# A helical minibinder against pyridoxal phosphate homeostasis protein

The starting design was a 74-residue minibinder that laid its second helix across pyridoxal phosphate homeostasis protein. All structures and binding outcomes here came from computation, not experiment.

Target: MEASMIRDNLLRVMDRIEKACQRAGRQGREVQLVAVTKTVPVDRILEAVRCGVTDIGESRVQESQEKFQSLAGRAQVRRHLIGRLQRNKAGRAAEIFDCVQSLESARCAQALDRRAKELGKVLDCLIEVKASPEAAKGGVPAEDFEAFIESCRDLENLRLRGLMAIPPYEEDPEGSRPVFRAVRELFSKQVSHFTRPILSMGMSHDLEAAIQEGSTMVRVGRAIFGERPIGPI

Starting design: SKEEEFKEWLERMMKETRKQIKEVKKAAKEAEKEARLIALILWNQVNSLEDRLASYEIEYKFVVEKIKELKKLQ

Backbone model:
Amino acid sequence: MEASMIRDNLLRVMDRIEKACQRAGRQGREVQLVAVTKTVPVDRILEAVRCGVTDIGESRVQESQEKFQSLAGRAQVRRHLIGRLQRNKAGRAAEIFDCVQSLESARCAQALDRRAKELGKVLDCLIEVKASPEAAKGGVPAEDFEAFIESCRDLENLRLRGLMAIPPYEEDPEGSRPVFRAVRELFSKQVSHFTRPILSMGMSHDLEAAIQEGSTMVRVGRAIFGERPIGPI
Amino acid sequence: SKEEEFKEWLERMMKETRKQIKEVKKAAKEAEKEARLIALILWNQVNSLEDRLASYEIEYKFVVEKIKELKKLQ
Repeated sequence: MEASMIRDNLLRVMDRIEKACQRAGRQGREVQLVAVTKTVPVDRILEAVRCGVTDIGESRVQESQEKFQSLAGRAQVRRHLIGRLQRNKAGRAAEIFDCVQSLESARCAQALDRRAKELGKVLDCLIEVKASPEAAKGGVPAEDFEAFIESCRDLENLRLRGLMAIPPYEEDPEGSRPVFRAVRELFSKQVSHFTRPILSMGMSHDLEAAIQEGSTMVRVGRAIFGERPIGPI
Repeated sequence: SKEEEFKEWLERMMKETRKQIKEVKKAAKEAEKEARLIALILWNQVNSLEDRLASYEIEYKFVVEKIKELKKLQ
């Protein structure tokens, strides 16, 4: 039997999740893992699926299309778009993803809904929250949130599931907790708008801090797949 | 003496048995932990399947309504 680095890494990530949940008085099954697969070759993704990964996250629509074509018939996964969505890519995103976590504009929401309706499909969406007032380019500011949700009211082929946040990098993961807490407070205030609610925040570096502040979904790449490969030279 | 040889043999056996107990306890704890972590992975799979089923249920309603509308046009 061949030991898998991915399997061992996955078990270590699940251990981190369980321990963080225990410290927070939560059960480990409250937290869903999304394996971040940008820069990961298909054979490594297939290995992760064999180990039990069911949700994968990709940052770019066009690159994801090729990768997902390679996975077709070989793996059953839920596919999350976790990077910025340009409106002109919304139609393709609706075709190839199950969940868009990076929804931040009414025009993208309308384009996603229109294409999903043509396909007879429903698309899960998380609203990306602006995590920093100063430098963050993406996300819906907290003060605009109710208006944004209202703008989505009649979009019947989108299912609003909750929020996503990417805080500014902090060397000490605990430094992100104020941002995570602010996002959780917004999530709690708006939770009645969400079906089977999801709070997507926390990555390889800071997932413990995010779970302590109420995360229900973490996005982990490096801790599962390792660092960038060391080339021949 | 035979008695001294047996005493020394017992000392060796007790040391080895204590070592084996420690090793087997460690393996048992590792197996228990691994089983819990595998269960969490399985619960992630259940959650993903439930999300997929919820999507199918909505899409099913859409197509049933579409079929009903198309039958009115015949």

Early in that helix, binder L37 and I41 rested on target M14. Midway, binder N44 hydrogen-bonded to the target backbone, and binder D51 paired with target R161 and R196. Farther along, binder I58 and E59 met target V122. All mutations were in the binder.

## The central strands and the V122 patch

The first design combined N44L, S48K and F62R. N44 had hydrogen-bonded to target V31, Q32 and L33, and S48 to target D55, while F62 lay against target N157. The set was predicted to be severely damaging. No reliable pose emerged. Leucine's inability to make side-chain hydrogen bonds may have mattered, but no single cause was isolated.

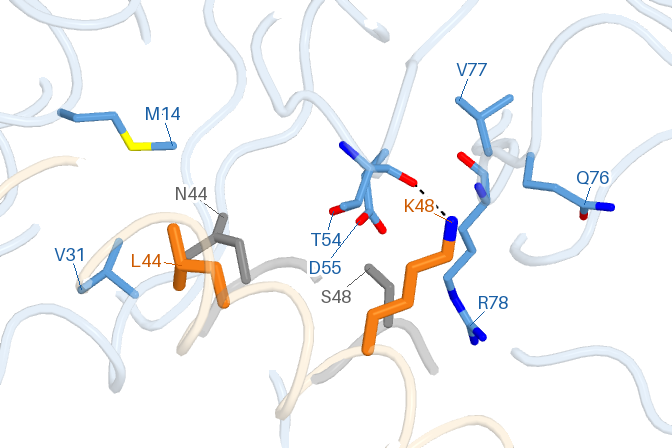
N44L and S48K, with old side chains in gray, new in orange, and target residues including V31 and D55 in blue. These views use one predicted model apiece and draw its polar contacts as dashes; the text counts only contacts that most of the models share.

I58L altered a residue touching target V122 and R159. It was predicted to be tolerated, without gain, so the parent stayed. Leucine kept only the V122 contact, and binder F62 also reached that valine, suggesting an even hydrophobic trade.

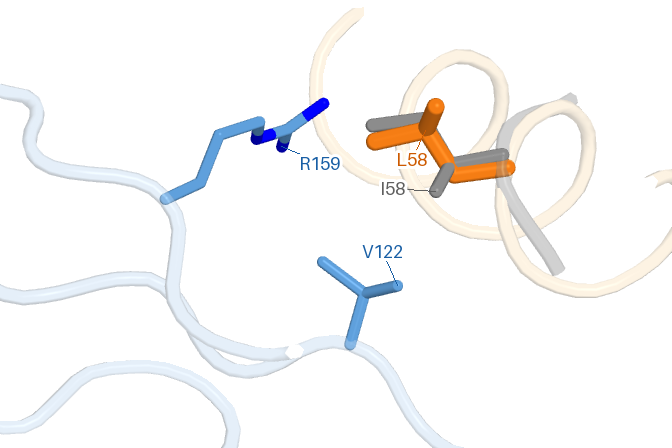
I58L beside target V122 and R159.

S55V replaced a serine hydrogen-bonded to target R159. Predicted binding was essentially unchanged, and the parent was retained. Valine leaned on target V122, perhaps offsetting the lost bond with nonpolar contact.

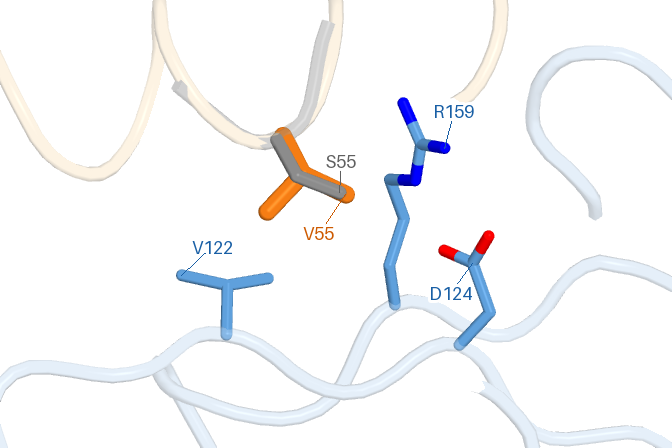
S55V with target V122, D124 and R159.

The next design joined S55V and I58L with N47R, at an asparagine hydrogen-bonded to target Q32. It was predicted to improve binding and became the parent. R47 lay along target Q32, V55 and L58 met target V122, and binder K33 lost its salt bridge to target D15. Since the other two mutations were neutral singly, either arginine or the combination could explain the gain.

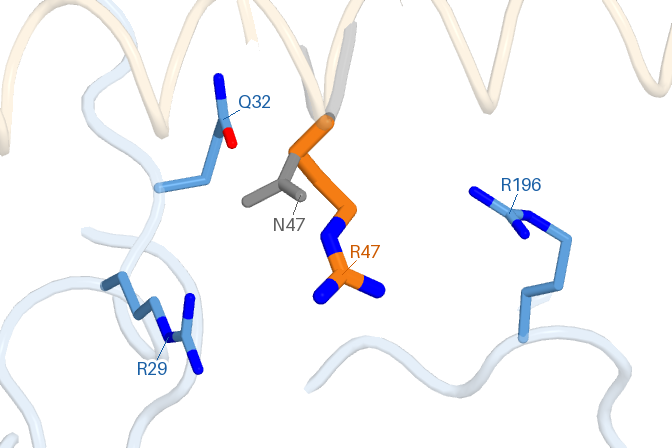
N47R near target R29, Q32 and R196.

N44M, D51S and E59A changed the asparagine bonded to target V31 through L33, the aspartate paired with target R161 and R196, and the glutamate bonded to the backbone of target V122. Together they were predicted to impair binding greatly. The binder could not be placed with confidence, plausibly because several polar anchors vanished at once.

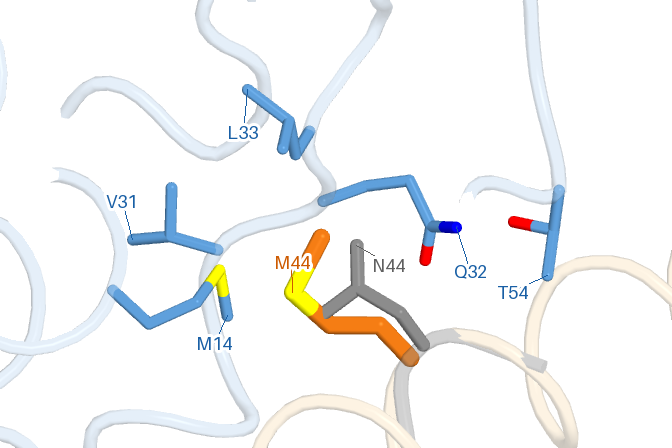
N44M laid onto the parent's pose, near target V31, Q32 and L33.

## The flanks of the binding helix

Q20E, R47N and F62Q came together. Q20 had grazed target Q76, R47 had contacted target Q32, and F62 had covered target V122 and E156. This design was predicted to be strongly damaging. E20 made no lasting contact, N47 bonded to target Q32 again, and Q62 hydrogen-bonded to target E156 and N157. The new bonds may have been poor substitutes for the lost packing.

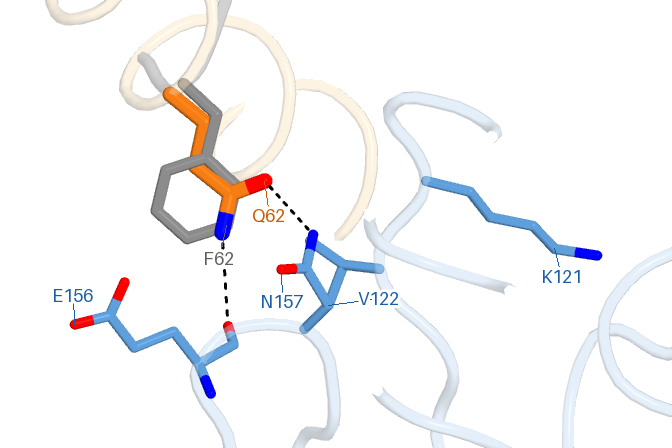
F62Q among target K121, V122, E156 and N157.

Another design carried Q20N, R36I and E59V. Q20 had brushed target Q76, R36 had paired with target E18, and E59 had held target K121 and V122. A large impairment of binding was predicted. N20 had no steady partner, I36 hardly reached target E18, and V59 kept the packing without the backbone bond. Binder N44 also lost hydrogen bonds, so the cost was probably distributed.

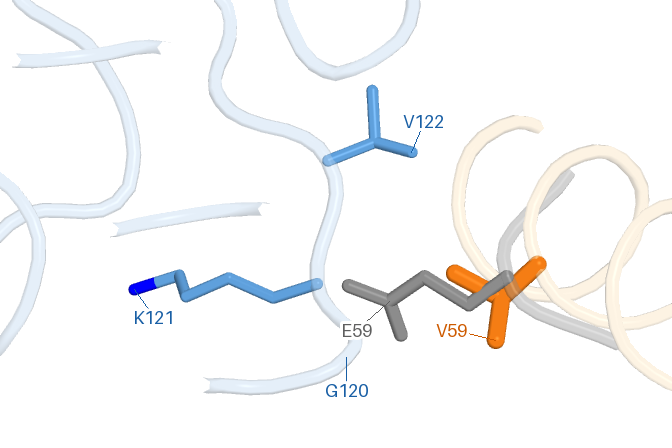
E59V beside target G120, K121 and V122.

L40R, W43Y and R52K replaced a leucine against target E18, G28 and R29, a tryptophan on target R29, and an arginine on target Q76. The trio was predicted to be highly damaging. R40 formed a salt bridge with target E18 and K52 bonded to target Q76, but Y43 scarcely met target R29. Binder R36 lost its own bridge to target E18, suggesting competition between the arginines.

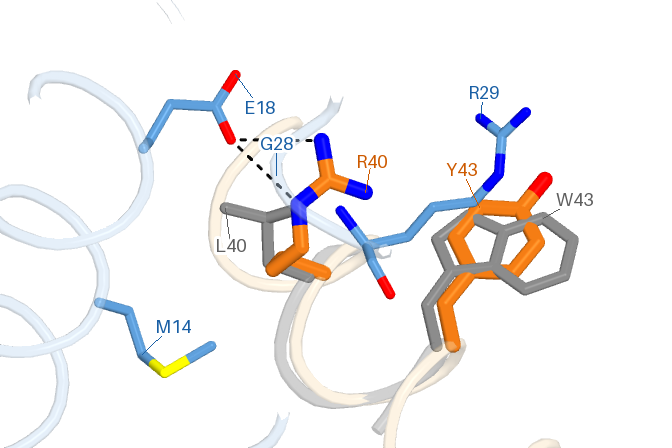
L40R and W43Y with target M14, E18, G28 and R29.

## The binder's first helix

M13Q changed a methionine with no persistent target contact. It was predicted to be advantageous and was carried into the parent. Glutamine made no steady contact either, so the interface did not explain the gain.

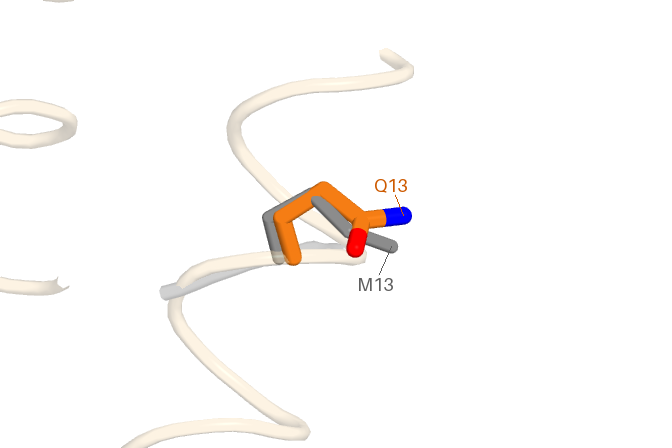
M13Q, with no target residue close enough to draw.

## From the target's helix to its strands

L37Q, D51E and E59R spanned the interface. L37 had rested on target L11, M14 and D15, D51 had paired with target R161 and R196, and E59 had bonded to target V122. The combination was predicted to impair binding severely. Q37 lost target M14, E51 kept the salt bridges but approached the like-charged target D124, and R59 bonded to the backbone of target G120 instead. Lost packing and repulsion could both have contributed.

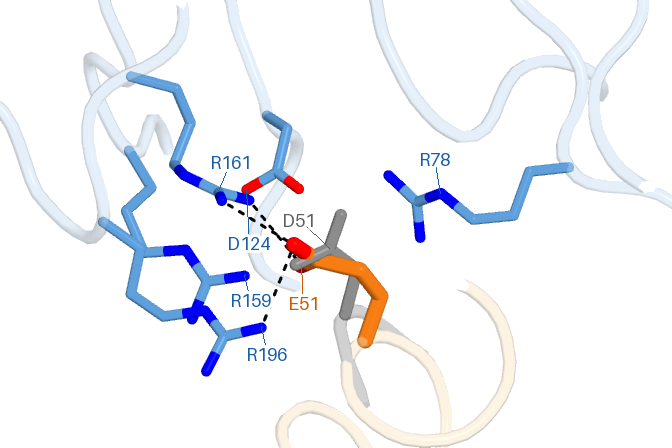
D51E among target R78, D124, R161 and R196.

L49E put a charge where leucine had only skimmed target Q76. It was predicted to be very damaging. Glutamate found no stable target partner, leaving little direct explanation. The leucine may have supported the binder's own fold.

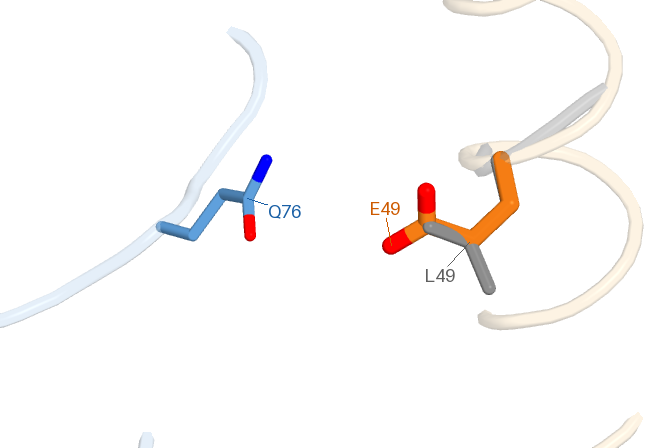
L49E near target Q76.

I38Q replaced an isoleucine in marginal contact with target R7 and L11. Binding was predicted to be greatly impaired, although glutamine settled against target L11. That contact did not account for the loss, which might reflect poorer packing within the binder.

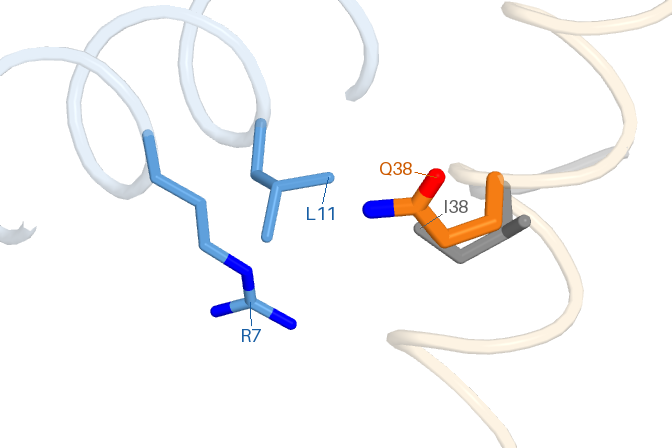
I38Q beside target R7 and L11.

W43Y, R47A and F62Q altered side chains lying on target R29, Q32 and the V122 patch, respectively. The design was predicted to be heavily damaging. Y43 and A47 made only glancing contact, Q62 had no steady partner, and binder S48 lost its bond to target D55. The smaller side chains probably covered too little surface.

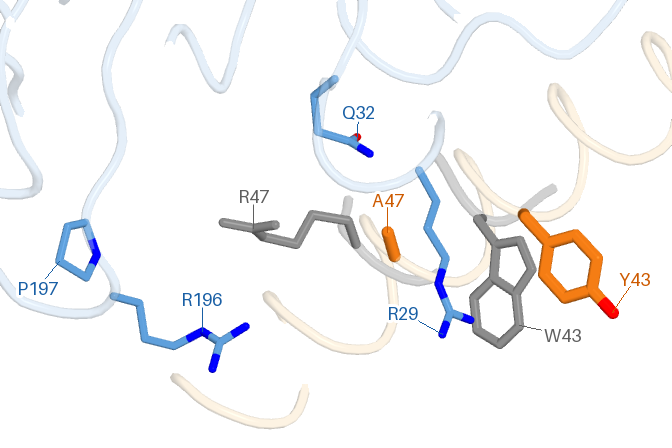
R47A and W43Y with target R29, Q32, R196 and P197.

L37H swapped the leucine on target L11, M14 and D15 for a ring. It was predicted to be tolerated, and the parent stood. Histidine kept all those partners, so its flat face apparently sufficed.

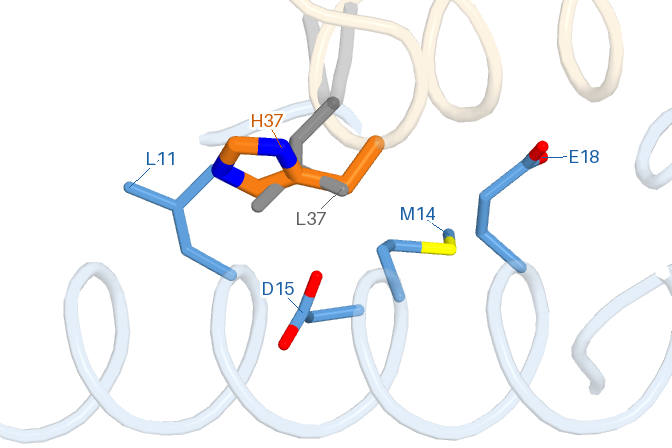
L37H with target L11, M14, D15 and E18.

V55F enlarged the residue resting on target V122. This was predicted to impair binding sharply. Phenylalanine touched target R78, D98, V122, L123, D124 and R159, while binder E59 and F62 each lost some packing. The ring likely crowded a charged area that had accommodated serine and valine.

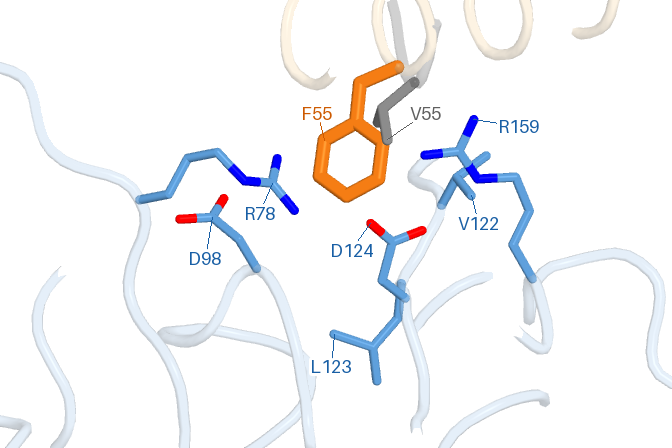
V55F among target R78, D98, V122, D124 and R159.

L37R introduced a charge at the leucine covering target L11, M14 and D15. It was predicted to be severely damaging. Arginine retained only target L11, and binder L40 came away from target E18 and R29. Leucine and histidine both reached target M14 whereas arginine and glutamine did not, suggesting that this contact mattered.

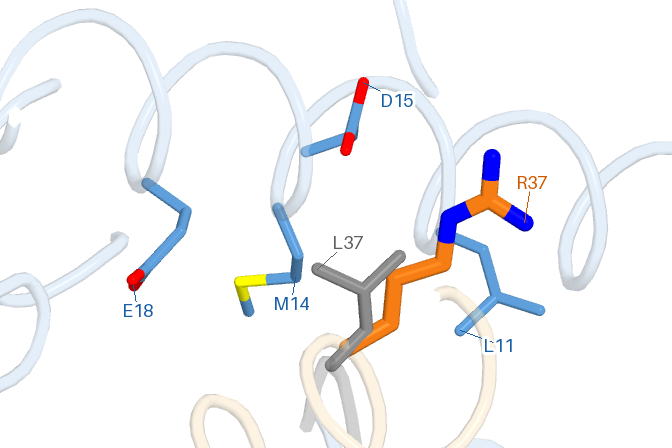
L37R with target L11, M14, D15 and E18.

## The interface as a whole

The best design carried M13Q, N47R, S55V and I58L. It had a confidently modelled interface and was predicted to improve greatly on the starting design's binding.

Final design: SKEEEFKEWLERQMKETRKQIKEVKKAAKEAEKEARLIALILWNQVRSLEDRLAVYELEYKFVVEKIKELKKLQ

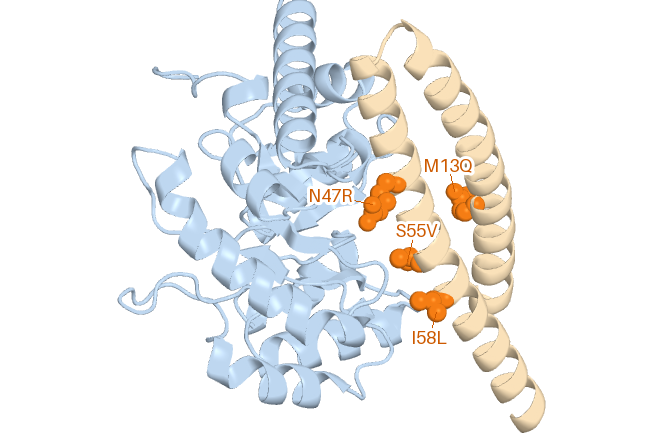
The final complex, with the target in pale blue, the binder in pale orange and mutated side chains as orange spheres.

The predictions favored a binder helix with packing at both ends and polar anchors between. At the target's helix, that meant leucine or histidine at binder position 37, alongside hydrophobic I41 and L40, with R36 pairing with target E18. In the middle, the favored binder kept N44 and S48 for hydrogen bonds, D51 for the target's arginines, and large side chains at W43 and R47. Around target V122, it used compact V55, aliphatic L58, hydrogen-bonding E59 and aromatic F62. Of these positions, only 37, 55 and 58 were varied alone, so the other preferences were less certain.

The predictions also preferred glutamine to methionine at binder position 13. They disfavored arginine at 37, phenylalanine at 55, removing several polar anchors together, and the polar replacements tried at binder I38 and L49, even though those two residues hardly met the target.